# Reading a Minibinder Interface, One Substitution at a Time

The starting design is a 66-residue minibinder that lays two helices, joined by a loop, against its target, Sjögren's syndrome scleroderma autoantigen 1.

Target sequence: MSEDVKRMADLLKSGATMLSDVCPICGTPLFKVKGEVFCAKCNKPVVYQKAMSPQATLSPGYLLDSVEMTIIGKISEANEILKIEKDPEKLSLYSNLVFGWLSMLEKLRGLKDSFKE

Starting design: MSEEDKMAIARLKPLITMLRLWYIMLRNYLRKNPNAPDAREARRDYRIARRVYFKALRVLKAMEAN

On the binder's first helix, Leu12 and Leu15 meet target Met18, while Asp5 forms a salt bridge with target Lys13. The second helix runs across target loop residues, including Val22 and Pro29, to the helix bearing target Met8 and Ala9. All structures and binding outcomes here are computed, not measured.

Residues belong to the binder unless marked as the target's. Each mutant is made from the running best, initially the starting design, and compared with it.

## 1. L26M

Problem: What happens when flexible methionine replaces Leu26 in the first helix?

Solution: Computed binding is about the same. Neither side chain holds a steady target contact. The pose shifts and Leu19 meets target Ser20, but the starting design remains the running best.

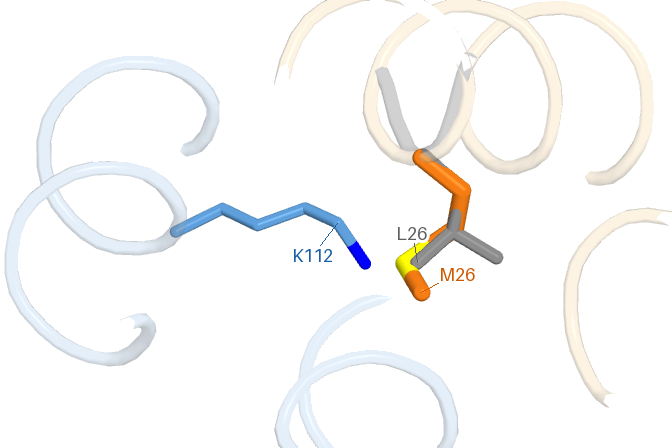
L26M near target Lys112, with the old binder laid onto the new pose, the old side chain gray, the new one orange and target residues blue. Dashes in these pictures mark polar contacts in a single prediction; the text goes by what most predictions agree on, which may be fewer bonds.

## 2. W22Q

Problem: How does polar glutamine compare with the first helix's bulky Trp22?

Solution: W22Q is predicted to improve binding and is carried forward. Tryptophan lies against target Val67, Ile71 and Met104. In a shifted pose, glutamine meets target Met69, and Pro14 reaches target Ser76, Glu77 and Glu80. Removing the rigid ring may let the helix settle more favorably.

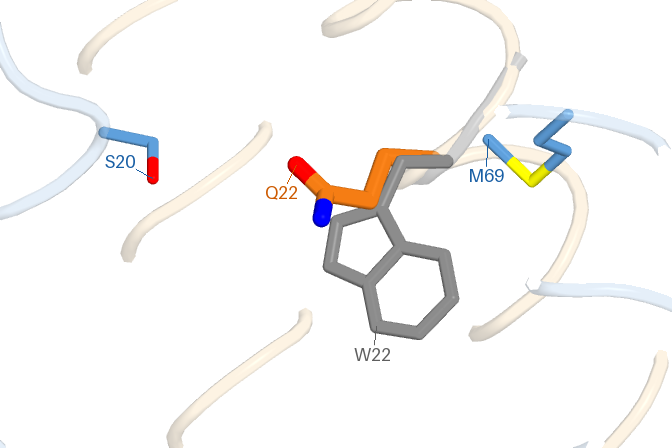
W22Q with target Ser20 and Met69, the old binder overlaid on the new pose.

## 3. M63W

Problem: What does tryptophan do in place of Met63, near the second helix's end?

Solution: Computed binding goes down sharply, and Met63 stays. Methionine fits against target Ala9, Leu12 and Lys13, whereas the mutant cannot be placed reliably. This helical surface probably accommodates a pliable chain more easily than a broad ring.

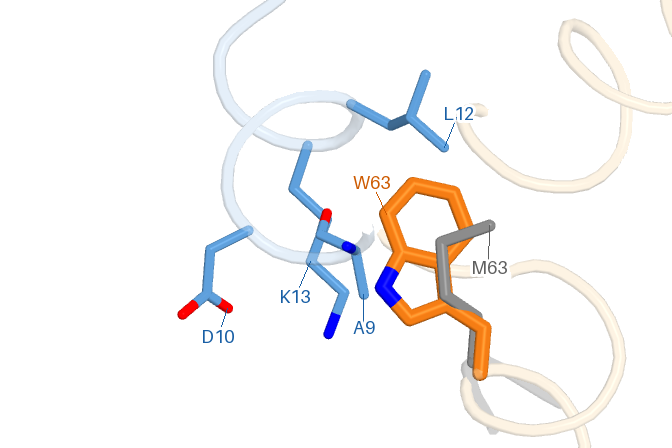
M63W laid onto the earlier pose, with target Ala9, Asp10, Leu12 and Lys13.

## 4. V52I

Problem: What follows from lengthening the second helix's Val52 to isoleucine?

Solution: The mutant underperforms in silico and is dropped. Isoleucine keeps valine's contacts with target Ser20, Asp21 and Pro29 and adds target Val22. The extra carbon may crowd a loop surface that valine already fills.

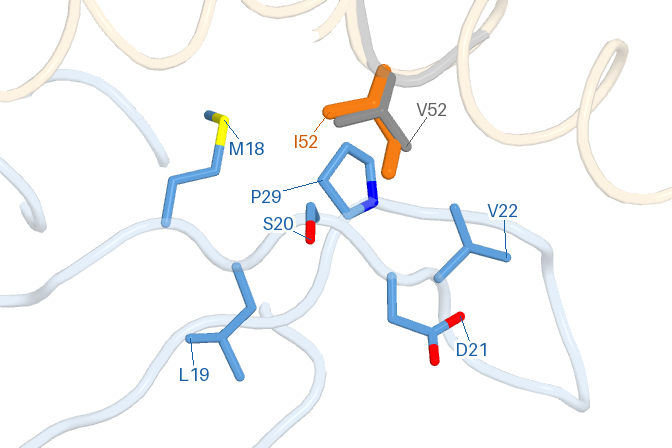
V52I among target Met18, Leu19, Ser20, Asp21, Val22 and Pro29.

## 5. A42G

Problem: How does the second helix respond to glycine at Ala42?

Solution: Predicted binding holds level, and Ala42 stays. Neither residue engages the target consistently. Glycine generally destabilizes helices, but no clear cost appears here.

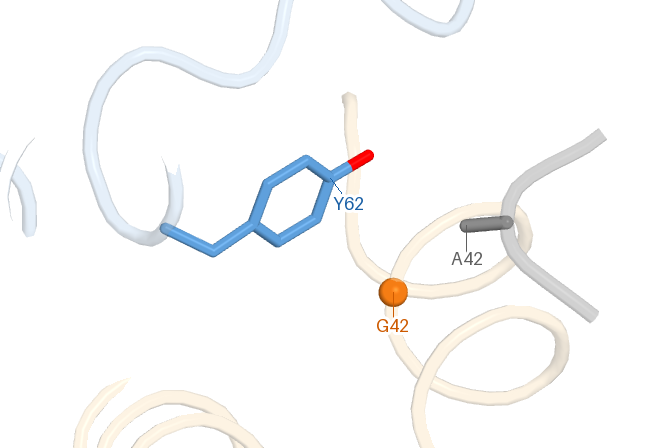
A42G near target Tyr62.

## 6. A10R

Problem: What if the first helix's small Ala10 becomes a long, positive arginine?

Solution: Computed binding hardly moves, so the substitution is not kept. Alanine only grazes target Glu80 and Ile84, and arginine finds no lasting partner. Elsewhere, Asp5 gains a salt bridge with target Lys13, while Pro14 loses target Glu77 and Met18 loses target Met69, changes that may cancel.

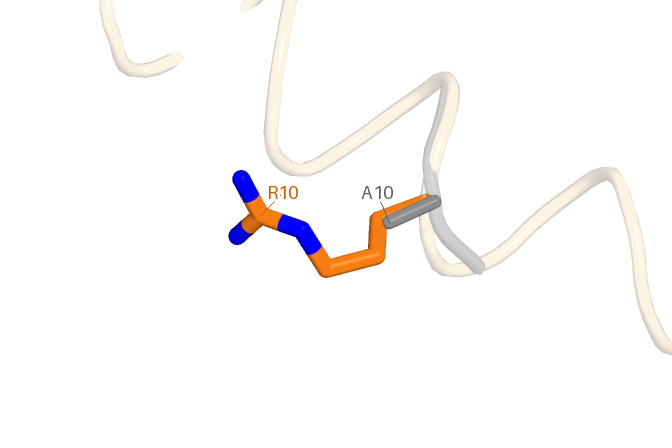
A10R with the old binder overlaid on the new pose and no target residue close enough to draw.

## 7. L19F

Problem: How does aromatic phenylalanine fare in place of the first helix's Leu19?

Solution: L19F is predicted to strengthen binding and joins the running best. Leucine contacts target Ser20, while phenylalanine spans target Met18, Leu19 and Ser20, suggesting that a flat ring covers this loop better. As the pose shifts, Asp5 pairs with target Lys13, Leu12 leaves target Met18, and Pro14 leaves target Ser76 and Glu77.

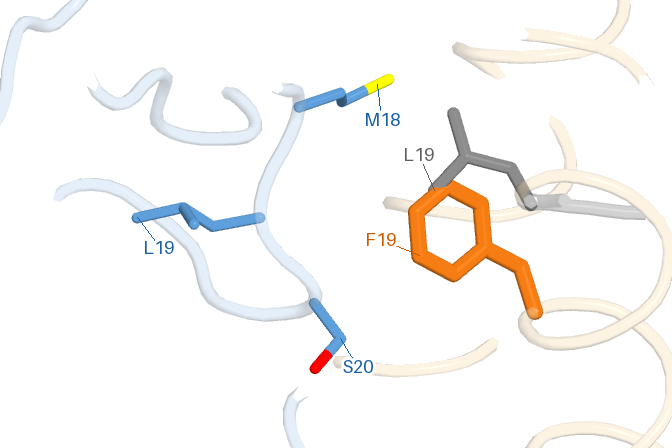
L19F beside target Met18, Leu19 and Ser20.

## 8. P14I

Problem: What comes of exchanging Pro14, within the first helix, for isoleucine?

Solution: The two perform similarly in silico, and Pro14 remains. Proline now merely brushes target Leu111, and isoleucine makes no stable contact. The pose shifts, bringing Met63 against target Leu12 and Lys13 but breaking Asp5's salt bridge.

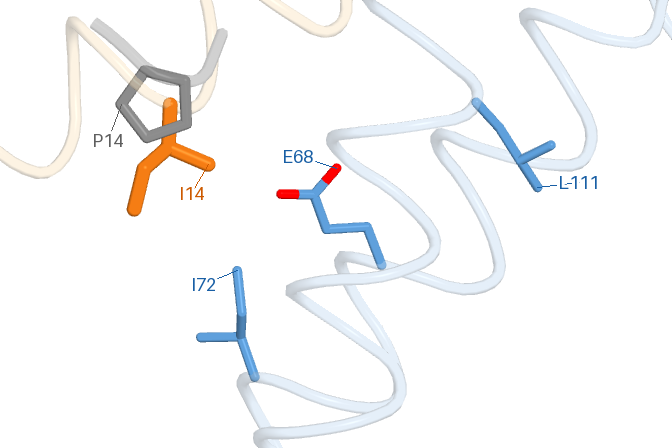
P14I with target Glu68, Ile72 and Leu111.

## 9. Q22R

Problem: What is the effect of replacing neutral Gln22 with arginine?

Solution: Predicted binding is essentially unchanged, so Gln22 stays. Glutamine now skims target Ser20, Gln55, Leu58 and Leu63. Arginine rests against target Met69, and Met25 gains target Asp65, but repulsion between arginine and nearby target Lys50 may offset that packing.

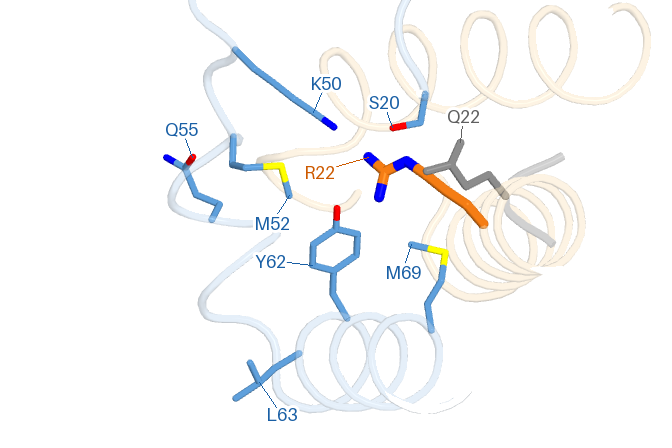
Q22R among target Ser20, Lys50, Met52, Gln55, Tyr62, Leu63 and Met69.

## 10. A56M

Problem: What happens when the second helix's Ala56 grows into methionine?

Solution: A56M is predicted to impair binding severely and is discarded. Alanine sits directly against target Met18, and the mutant yields no trustworthy pose. The likely reason is that this close approach leaves room for little more than a methyl group.

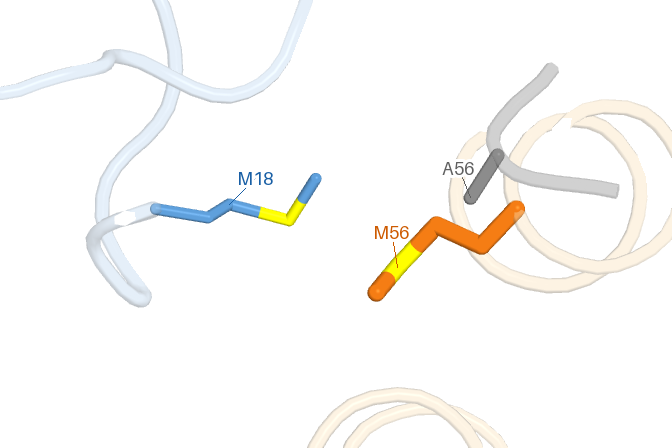
A56M beside target Met18.

## 11. L12F

Problem: How does phenylalanine compare with Leu12 on the first helix?

Solution: The mutant outperforms the running best in silico and replaces it. Leucine touches target Leu12, while phenylalanine reaches both target Leu12 and Met18. Broader hydrophobic coverage apparently outweighs the losses: Ala8's contact with target Leu12, Arg11's hydrogen bond to that residue's backbone, and Val52's contact with target Asp21.

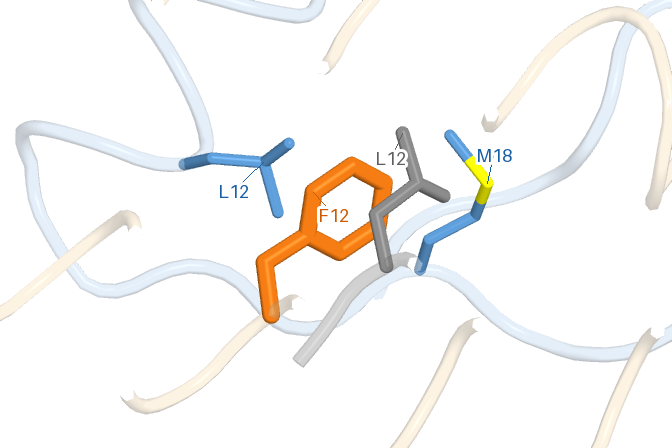
L12F with target Leu12 and Met18.

## 12. L21Y

Problem: What does tyrosine do in place of the first helix's Leu21?

Solution: Computed binding stays about level, and Leu21 is retained. Leucine scarcely reaches target Met69 and Thr70, and tyrosine forms no persistent contact, so the ring seems to have nothing to cover.

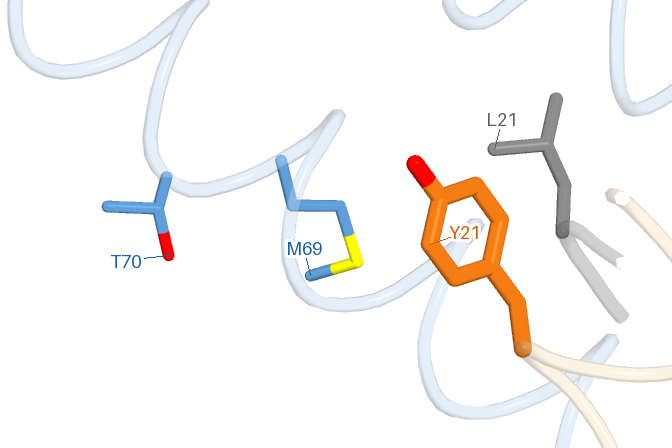
L21Y near target Met69 and Thr70.

## 13. Y29F

Problem: What if Tyr29, late in the first helix, loses its hydroxyl to become phenylalanine?

Solution: The substitution is roughly neutral in silico and is not kept. Tyrosine's contact with target Gly61 disappears without replacement, suggesting that it contributes little in this design.

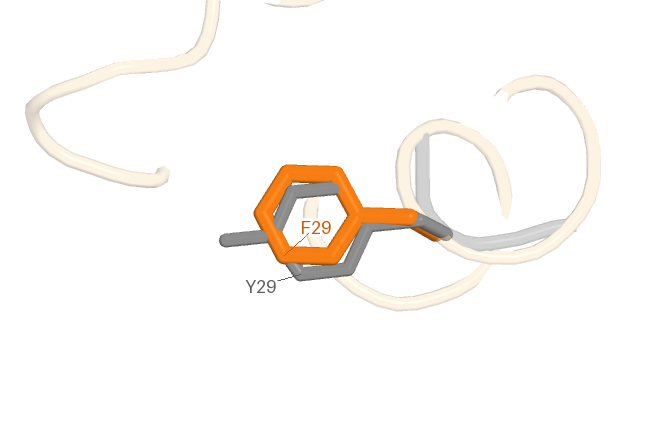
Y29F with the old binder overlaid on the new pose and no target residue within drawing range.

## 14. Q22R

Problem: How does arginine fare at Gln22 now that Phe12 is present?

Solution: Again, predicted binding barely changes, and Gln22 stays. Light contacts with target Ser20 and Tyr62 give way to packing against target Met69. The position appears to tolerate either polar side chain.

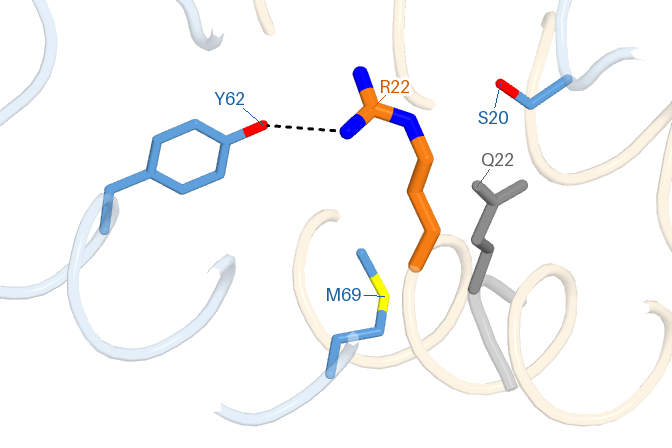
Q22R with target Ser20, Tyr62 and Met69.

## 15. R51K

Problem: What follows when lysine replaces the second helix's Arg51, preserving the charge?

Solution: The mutant roughly ties in silico, leaving Arg51 in place. Arginine lies against target Gly27, whereas the shorter lysine only brushes target Val22, Gly27 and Pro29. A new contact between binder Met18 and target Met69 may compensate.

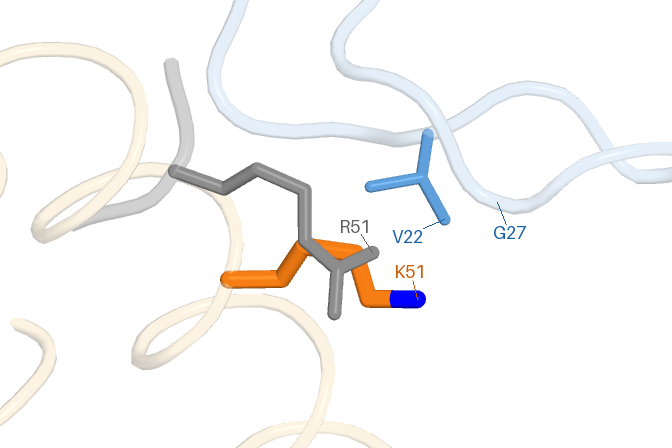
R51K beside target Val22 and Gly27.

## 16. F19Y

Problem: What happens when Phe19 gains a hydroxyl to become tyrosine?

Solution: F19Y is predicted to weaken binding, so Phe19 stays. Tyrosine keeps the ring's contacts with target Met18, Leu19 and Ser20 and adds a hydrogen bond to target Met18's backbone. However, Ala56 loses its contact with that methionine. Accommodating the hydroxyl may cost more in packing and lost hydration than the bond repays.

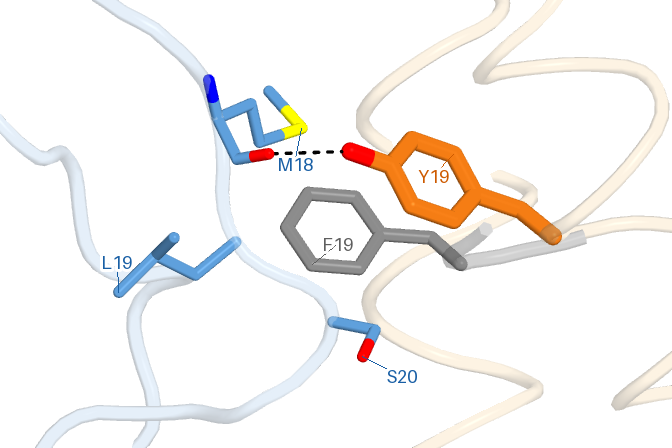
F19Y with target Met18, Leu19 and Ser20.

## 17. F12W

Problem: How does tryptophan's larger ring system fare at Phe12?

Solution: The mutant underperforms by a wide margin in silico and is rejected. Phenylalanine covers target Leu12 and Met18, but tryptophan gives no dependable pose. Taken with leucine, this suggests a site that phenylalanine fills and tryptophan overfills.

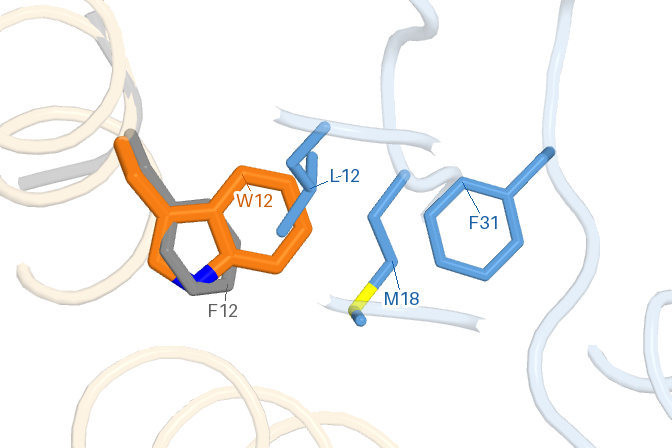
F12W laid onto the earlier pose, with target Leu12, Met18 and Phe31.

## 18. K55T

Problem: What if short, uncharged threonine replaces the second helix's Lys55?

Solution: Computed binding goes up, and K55T is carried forward. Threonine gives up lysine's salt bridge with target Asp4 but still meets target Met8 and Pro29. Asp38 and Asp45 gain hydrogen bonds to the backbones of target Gly61 and Ser59, respectively. Arg51 gains target Val22, while Val59 loses target Val5. The compact side chain may let the binder seat better along its length.

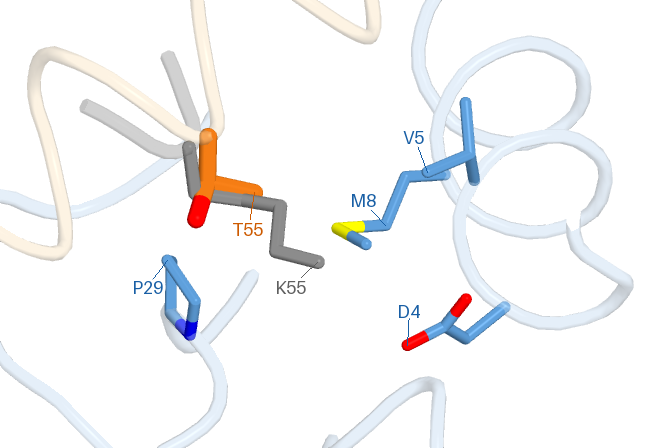
K55T among target Asp4, Val5, Met8 and Pro29.

## What this target wants

The overall best design combines W22Q, L19F, L12F and K55T. It far outperforms the start in silico, and its interface is predicted with confidence.

Final design: MSEEDKMAIARFKPLITMFRLQYIMLRNYLRKNPNAPDAREARRDYRIARRVYFTALRVLKAMEAN

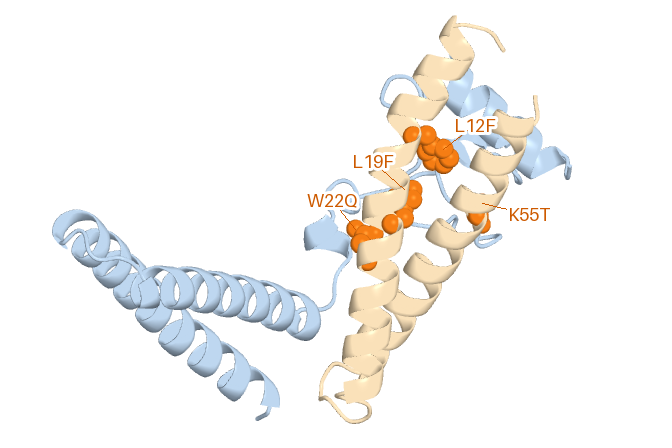
The final complex, with the target pale blue, the binder pale orange and side chains that differ from the start as orange spheres.

The predictions favor hydrophobic packing around target Met18, supplied by Phe12, Leu15, Phe19 and Ala56. Phenylalanine is the best residue tried at positions 12 and 19. Along the second helix, they favor compact side chains at Val52, Thr55 and Ala56, and flexible Met63 against the target helix. Position 22 does better with a polar residue than with tryptophan.

Polar contacts surround this modelled core, including Asp5's salt bridge with target Lys13 and hydrogen bonds from Asp38, Asp45 and Arg51 to the target backbone.

The predictions argue most strongly against tryptophan at positions 12 and 63 and methionine at 56, and also against isoleucine at 52 and tyrosine at 19. Substitutions at positions with little target contact make little difference. Within the core, fitting the available space appears to matter more than adding another contact.